The binder covers a patch of loops and helices on peptidoglycan-associated lipoprotein from Gammaproteobacteria. This surface mixes aromatic rings and small side chains with both acidic and basic groups. All structures and binding effects described here are predictions, and none has been measured.

The target sequence is: MSINKLGKGLVVLASATFLFACAGSDDSSSQDTVPVVQEPTQPTVVTPPPKSPEELAKEANDAARQARTVYFDFDDDTVKAEGRTLLEAHAWFLSKPENAGVVVEVQGHCDERGTPAYNLALGERRAKAVAQILMLNGVQASQIKTVSHGEEKPANPGHDEAAWEENRRGVLVYEG

The starting design, a 79-residue minibinder, is: SELEMYREFSKVILSGDYESNEDVYIALREVAFKHPDASPEVKEMLKNLRENAPKDPEKFEELADEFKEYAEERIEELQ

Co-folded model of the target and the binder:
Amino acid sequence: MSINKLGKGLVVLASATFLFACAGSDDSSSQDTVPVVQEPTQPTVVTPPPKSPEELAKEANDAARQARTVYFDFDDDTVKAEGRTLLEAHAWFLSKPENAGVVVEVQGHCDERGTPAYNLALGERRAKAVAQILMLNGVQASQIKTVSHGEEKPANPGHDEAAWEENRRGVLVYEG
Amino acid sequence: SELEMYREFSKVILSGDYESNEDVYIALREVAFKHPDASPEVKEMLKNLRENAPKDPEKFEELADEFKEYAEERIEELQ
Repeated sequence: MSINKLGKGLVVLASATFLFACAGSDDSSSQDTVPVVQEPTQPTVVTPPPKSPEELAKEANDAARQARTVYFDFDDDTVKAEGRTLLEAHAWFLSKPENAGVVVEVQGHCDERGTPAYNLALGERRAKAVAQILMLNGVQASQIKTVSHGEEKPANPGHDEAAWEENRRGVLVYEG
Repeated sequence: SELEMYREFSKVILSGDYESNEDVYIALREVAFKHPDASPEVKEMLKNLRENAPKDPEKFEELADEFKEYAEERIEELQ
């Protein structure tokens, strides 16, 4: 038979918290005696020690920097809010003094529609828009290279809107 | 030339060969790209077409008619 016959409507079991007026005289002790309560020690749990705020921030940044692609709308070079969030994570990493020598290449891409010359220019505008956001967030210009591939390197070679939206992108590629 | 640009704009809008308003807009932007001296008025009209091409077909058609009329006026002035 079906095993997902969950106890429907038994959620009311929370009523077990009733403080029935059993006279609430749950006289746990003589009222003038407070035992020395050794606060219950939690069972020994084998868990890693708590991570420091710095370790947590680095781990979050490492995870966020796995995303390296910013997407654009039709014929647009405006970086959208989610793209700005992605770029802020990269900028946080790149702007650290120990990373001043790290260089990122920003590659601009377009969908196939239009002429190669137009799309080369649009890809360059997209790459520069990404670079601008990185610089506004503390990345040095010397850490950023821009290049446009126009329509020549599609992520999806299809000929429909699903493919085109994947191709309208800027990609961060770290050197080294 | 400027006259050539407006003639190409008019030709694009009068053509029936495009499958979508986005394709019409793409054709117009390619004309403007070939003519980098397009006026601020042309650039603003193209921006309005771009914003409406994927979203609002009725508004796009209205703006395309306005752009065609503008181009035809410029053609008459420049001939």

The binder's second helix lies across the target's loop residues Phe74, Asp75, Arg113 and Thr115, and reaches a target helix bearing Ala117, Tyr118 and Ala121. Each mutant is compared with its parent, the best design up to that point, and all mutations are in the binder.

What does Glu30Asp do in the second helix? Computed binding goes up, and this mutant becomes the parent. Glutamate hydrogen-bonds to the backbone and side chain of the target's Thr115 and touches its Tyr118. The shorter aspartate stays against Thr115 but keeps only the backbone bond, while binder Arg29 loses a hydrogen bond to the backbone of target Arg113. These losses do not explain the gain, though a shorter acid may fit beside the loop with less strain.

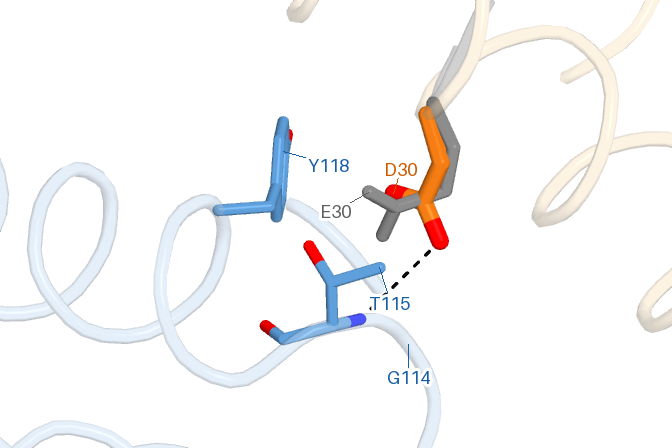
Glu30Asp beside target Gly114, Thr115 and Tyr118, with the old side chain in gray, the new one in orange and target residues in blue. Throughout, dashed lines are the polar contacts of just the one model drawn; the description keeps to bonds found in a majority of the models.

How does Arg7Gln, in the first helix, fare? Computed binding stays about the same, so the parent is kept. Neither side chain makes lasting contact with the target, which probably explains why removing the charge matters so little.

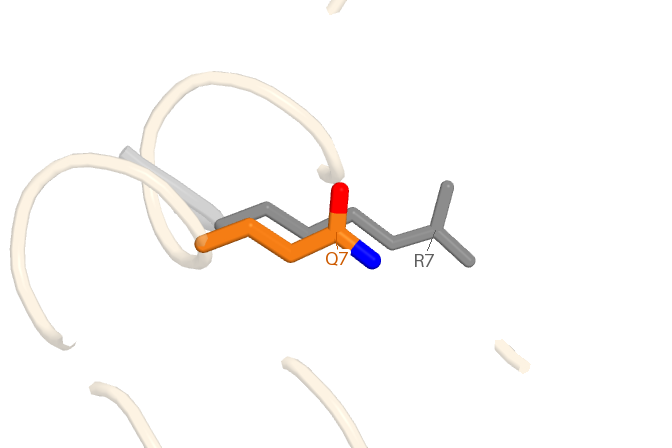
Arg7Gln, with no target residue near enough to draw.

What follows from Phe33Tyr, in the second helix? Computed binding goes down sharply, and phenylalanine stays. Its ring rests against the target's Ala117, Tyr118 and Ala121, whereas tyrosine loses the Ala121 contact. The added hydroxyl may be hard to accommodate on this largely nonpolar patch.

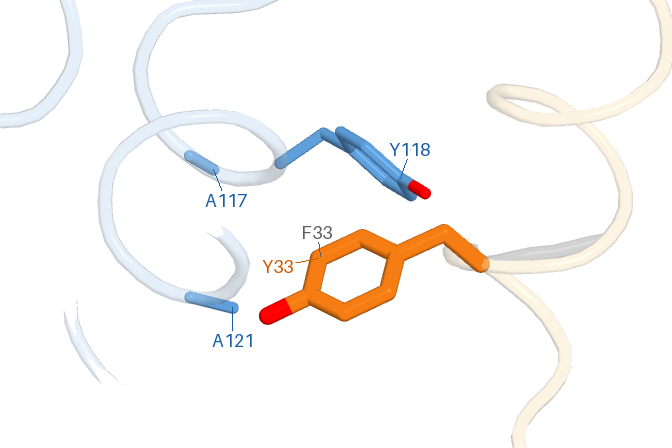
Phe33Tyr near target Ala117, Tyr118 and Ala121, with the old binder laid onto the new pose.

What happens with Arg50Lys, in the third helix? Computed binding goes up, and the mutation is carried forward. In the parent, arginine touches the target's Phe74 and Asp75 and hydrogen-bonds to the Asp75 backbone. Lysine gives up Phe74 but keeps the rest. Its slimmer tip may suit the space beside this acidic residue, although the contacts alone offer no clear reason.

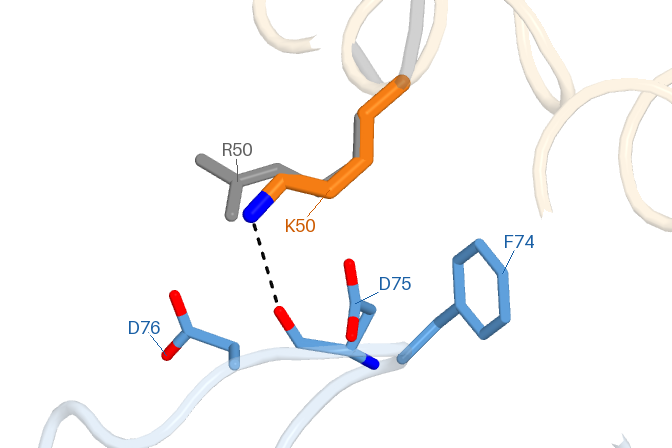
Arg50Lys beside target Phe74, Asp75 and Asp76.

What is the effect of Ile13Leu, in the first helix? Computed binding is essentially unchanged, and the parent keeps isoleucine. These hydrophobic side chains are the same size, and neither engages the target steadily.

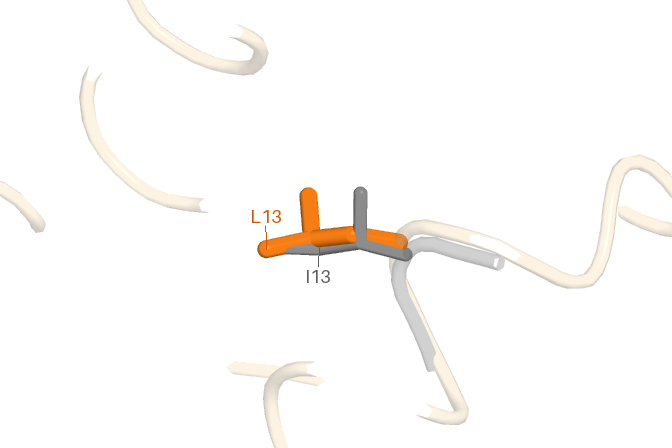
Ile13Leu, with no target residue close enough to show.

How do Lys34Glu/Pro54Lys act together? The pair sends computed binding up, and both mutations join the parent. Neither original residue holds a contact with the target. Glu34, in the binder's second helix, only grazes target Ala117, while Lys54, in a binder loop, forms a salt bridge with target Glu161. That charge pairing is a plausible source of the gain, but neither mutation is tested alone.

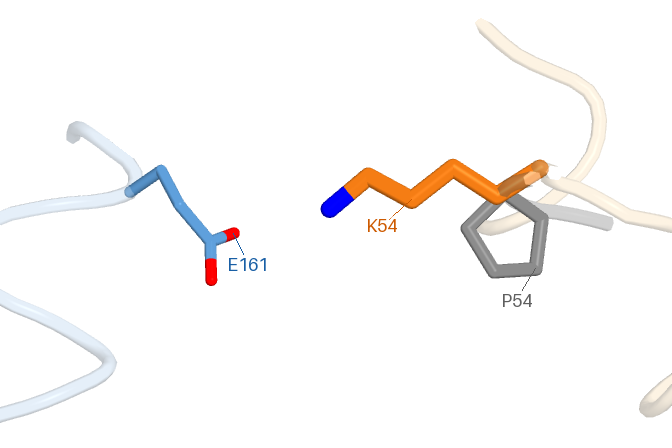
Pro54Lys beside target Glu161.

What comes of Ile26Val/Asp30Glu, both in the second helix? Computed binding goes far down, and neither is kept. Ile26 touches the target's Phe74 and Arg113, but the smaller valine reaches only Phe74. Glu30 regains its earlier contacts with target Thr115 and Tyr118. Binder Lys50, which in the current parent also forms a salt bridge with target Asp75, loses that bridge and now touches Phe74. Reversing the favorable Glu30Asp probably contributes, so the cost of valine itself is uncertain.

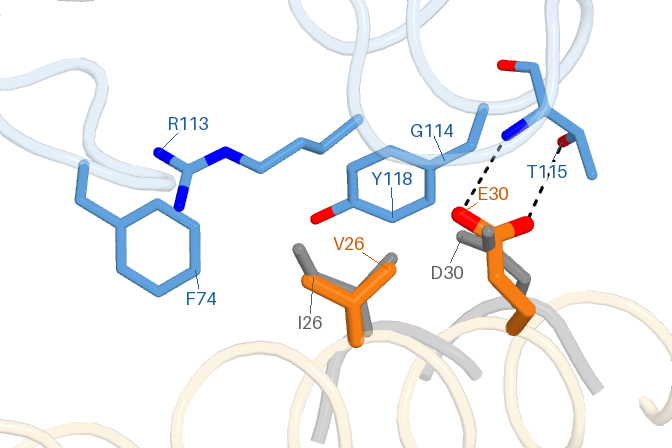
Ile26Val/Asp30Glu among target Phe74, Arg113, Gly114, Thr115 and Tyr118.

And what of Asp30Glu/Arg50 restored by Lys50Arg? With Asp30Glu/Lys50Arg, computed binding goes down steeply, so the parent stands. Glu30 again adds contact with target Tyr118 and a hydrogen bond to the Thr115 side chain, and binder Arg29 recovers its bond to the backbone of target Arg113. Arg50 touches target Phe74 but lacks lysine's salt bridge to Asp75. The result agrees with the earlier single mutants and shows that additional contacts need not improve predicted binding.

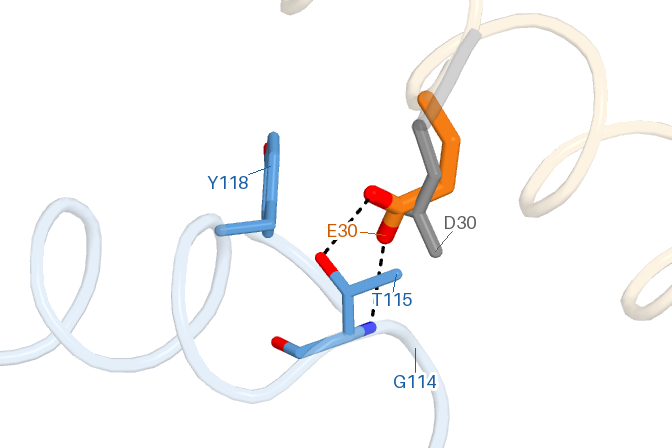
Asp30Glu beside target Gly114, Thr115 and Tyr118.

How does Arg29Lys, in the second helix, compare with the parent? Computed binding goes down by a wide margin, and arginine is retained. Both side chains lie against the target's Asp75 and Tyr118, but only arginine forms a salt bridge with Asp75. Binder Lys50 also loses its bridge, and binder Asp30 its hydrogen bond to target Thr115. Positive charge alone seems insufficient here: the reach and shape of arginine's guanidinium group probably matter too.

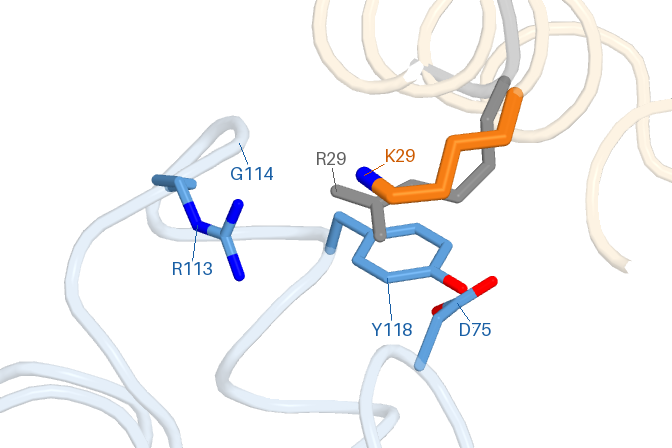
Arg29Lys among target Asp75, Arg113, Gly114 and Tyr118.

What does Phe33Met do? It takes computed binding far down and is set aside. Methionine touches target Tyr118 but misses Ala117 and Ala121, and the binder loses both the Asp30 hydrogen bond and the Lys50 salt bridge. A flexible hydrophobic chain apparently cannot cover this helix as a flat ring does.

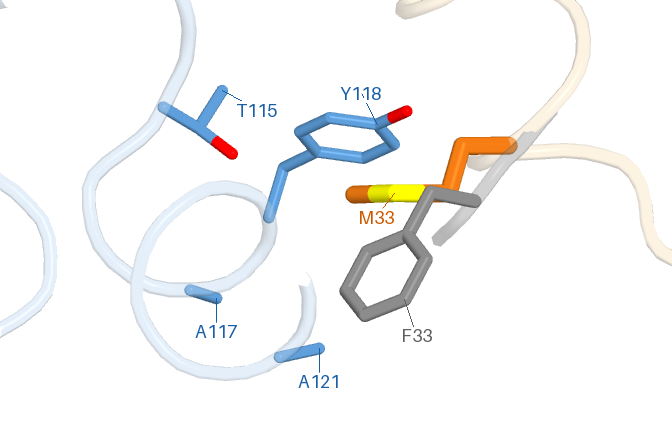
Phe33Met near target Thr115, Ala117, Tyr118 and Ala121.

How does Phe33Ile turn out? Computed binding again goes down sharply, leaving the parent in place. Of the ring's target partners, isoleucine keeps only Tyr118. Binder Asp30 comes away from target Thr115, and binder Lys50 loses its bridge to target Asp75. The short, branched side chain may seat the helix poorly, disturbing contacts farther along it.

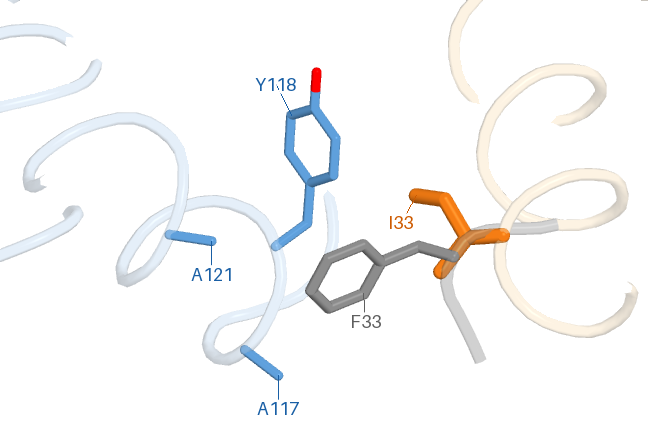
Phe33Ile beside target Ala117, Tyr118 and Ala121.

What is the result of Ile26Arg? Computed binding goes down a long way, and isoleucine stays. The mutant cannot be placed reliably on the target, so its contacts are unknown. Because isoleucine sits against the target's Phe74 and Arg113, a long cation here could spoil the packing and be repelled by Arg113.

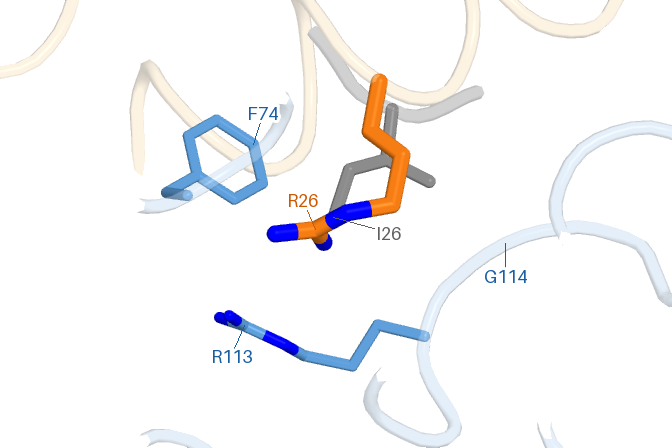
Ile26Arg near target Phe74, Arg113 and Gly114.

Where does Phe33Leu take the design? Computed binding goes down heavily, and the parent is unchanged. Leucine retains target Tyr118 but neither alanine, and the binder shifts position. Its Arg29 no longer nestles against target Asp75, and its Asp30 loses hold of target Thr115. Taken together, the substitutions at position 33 suggest a need for an aromatic ring without a polar tip.

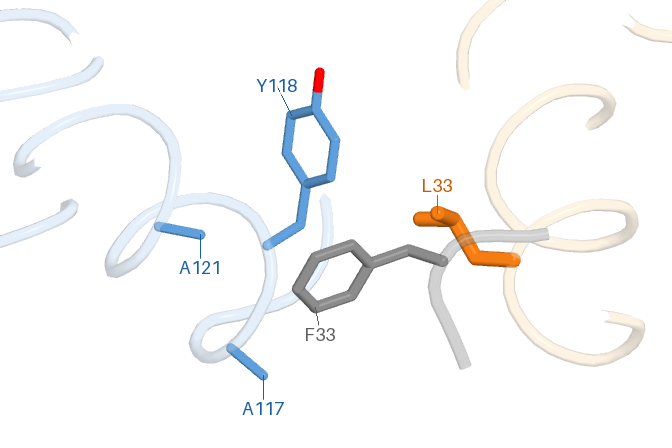
Phe33Leu beside target Ala117, Tyr118 and Ala121.

What happens with Lys54Arg, in the binder loop? Computed binding holds about level, so lysine remains. Either residue forms a salt bridge with target Glu161. Arginine also comes near the like charge of target Arg113, with no evident net cost.

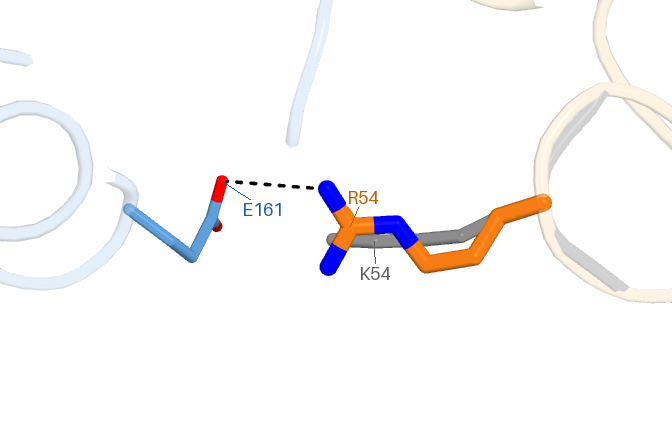
Lys54Arg beside target Glu161, with the old binder laid onto the new pose.

How does Arg29Tyr/Lys50Glu fare? Computed binding goes far down, and the pair is dropped. No dependable model of the complex emerges. Both original residues form salt bridges with target Asp75, so making one neutral and the other acidic probably trades attraction for repulsion, though their separate effects are unknown.

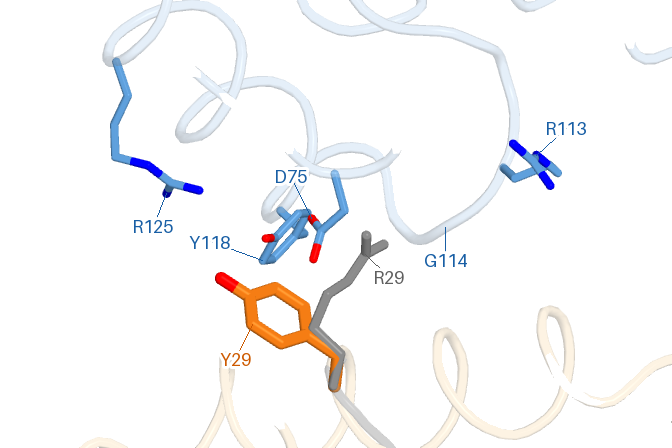
Arg29Tyr near target Asp75, Arg113, Gly114, Tyr118 and Arg125, with the mutant laid onto the parent's pose.

What does Arg29Leu bring? Computed binding goes down sharply, and arginine is kept. The mutant's placement is too uncertain to assign contacts. Leucine is hydrophobic but cannot pair with target Asp75, so the result fits the inference that this position depends on arginine's salt bridge.

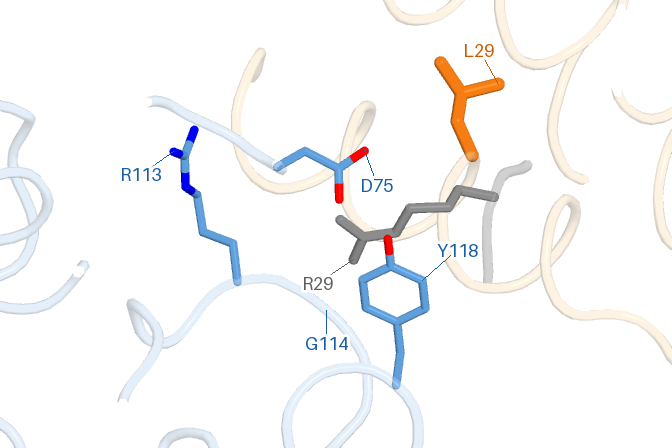
Arg29Leu near target Asp75, Arg113, Gly114 and Tyr118, with the mutant laid onto the parent's pose.

What is the effect of Ile26Leu? Computed binding goes down, and the parent keeps isoleucine. Leucine touches the same target residues, Phe74 and Arg113, but binder Lys50 gains contact with Phe74 and loses its salt bridge to target Asp75. Moving the side chain's branch point may alter how neighboring residues settle around this loop.

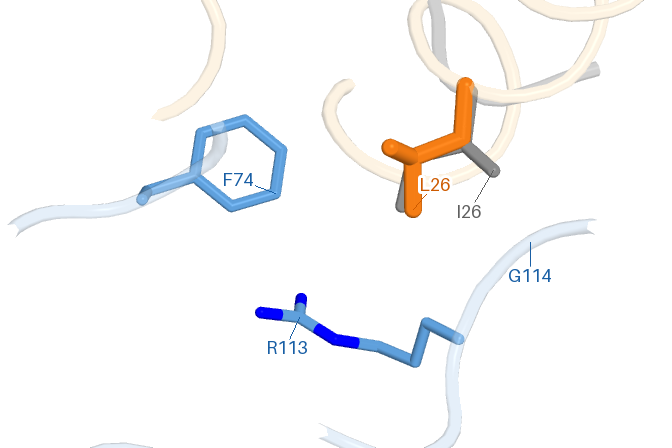
Ile26Leu beside target Phe74, Arg113 and Gly114.

The best design overall carries Glu30Asp/Lys34Glu/Arg50Lys/Pro54Lys. Its computed binding is far above that of the start, and its interface is predicted with confidence.

Its sequence is: SELEMYREFSKVILSGDYESNEDVYIALRDVAFEHPDASPEVKEMLKNLKENAKKDPEKFEELADEFKEYAEERIEELQ

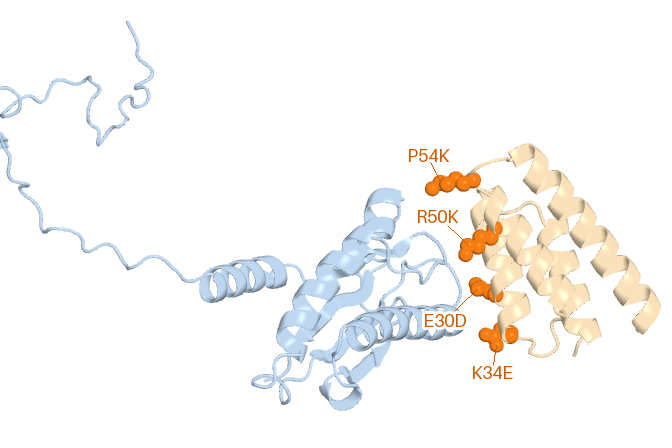
The whole final complex, with the target in pale blue, the binder in pale orange and side chains that differ from the start as orange spheres.

Against this target, the predictions favor a binder whose second helix carries most of the interface. They call for isoleucine at 26 against the target's Phe74 and Arg113, arginine at 29 paired with its Asp75, a short acid at 30 beside its Gly114 and Thr115, and phenylalanine at 33 across its Ala117, Tyr118 and Ala121. Binder Glu22 and Tyr25 add a salt bridge to target Arg113 and a hydrogen bond to target Asp75, respectively, though neither is varied. Beyond that helix, the predictions favor lysine at 50 beside target Asp75, and accept lysine or arginine at 54 opposite target Glu161, both tested only alongside binder Glu34.

The changes to avoid are replacing the binder's Ile26, Arg29 or Phe33, even with close chemical relatives, and lengthening its Asp30 to glutamate or its Lys50 to arginine. The mutations tried at binder positions 7 and 13, off the interface, make little difference. At the interface, predicted binding appears to depend on the exact shape and reach of a side chain as well as its charge or hydrophobicity.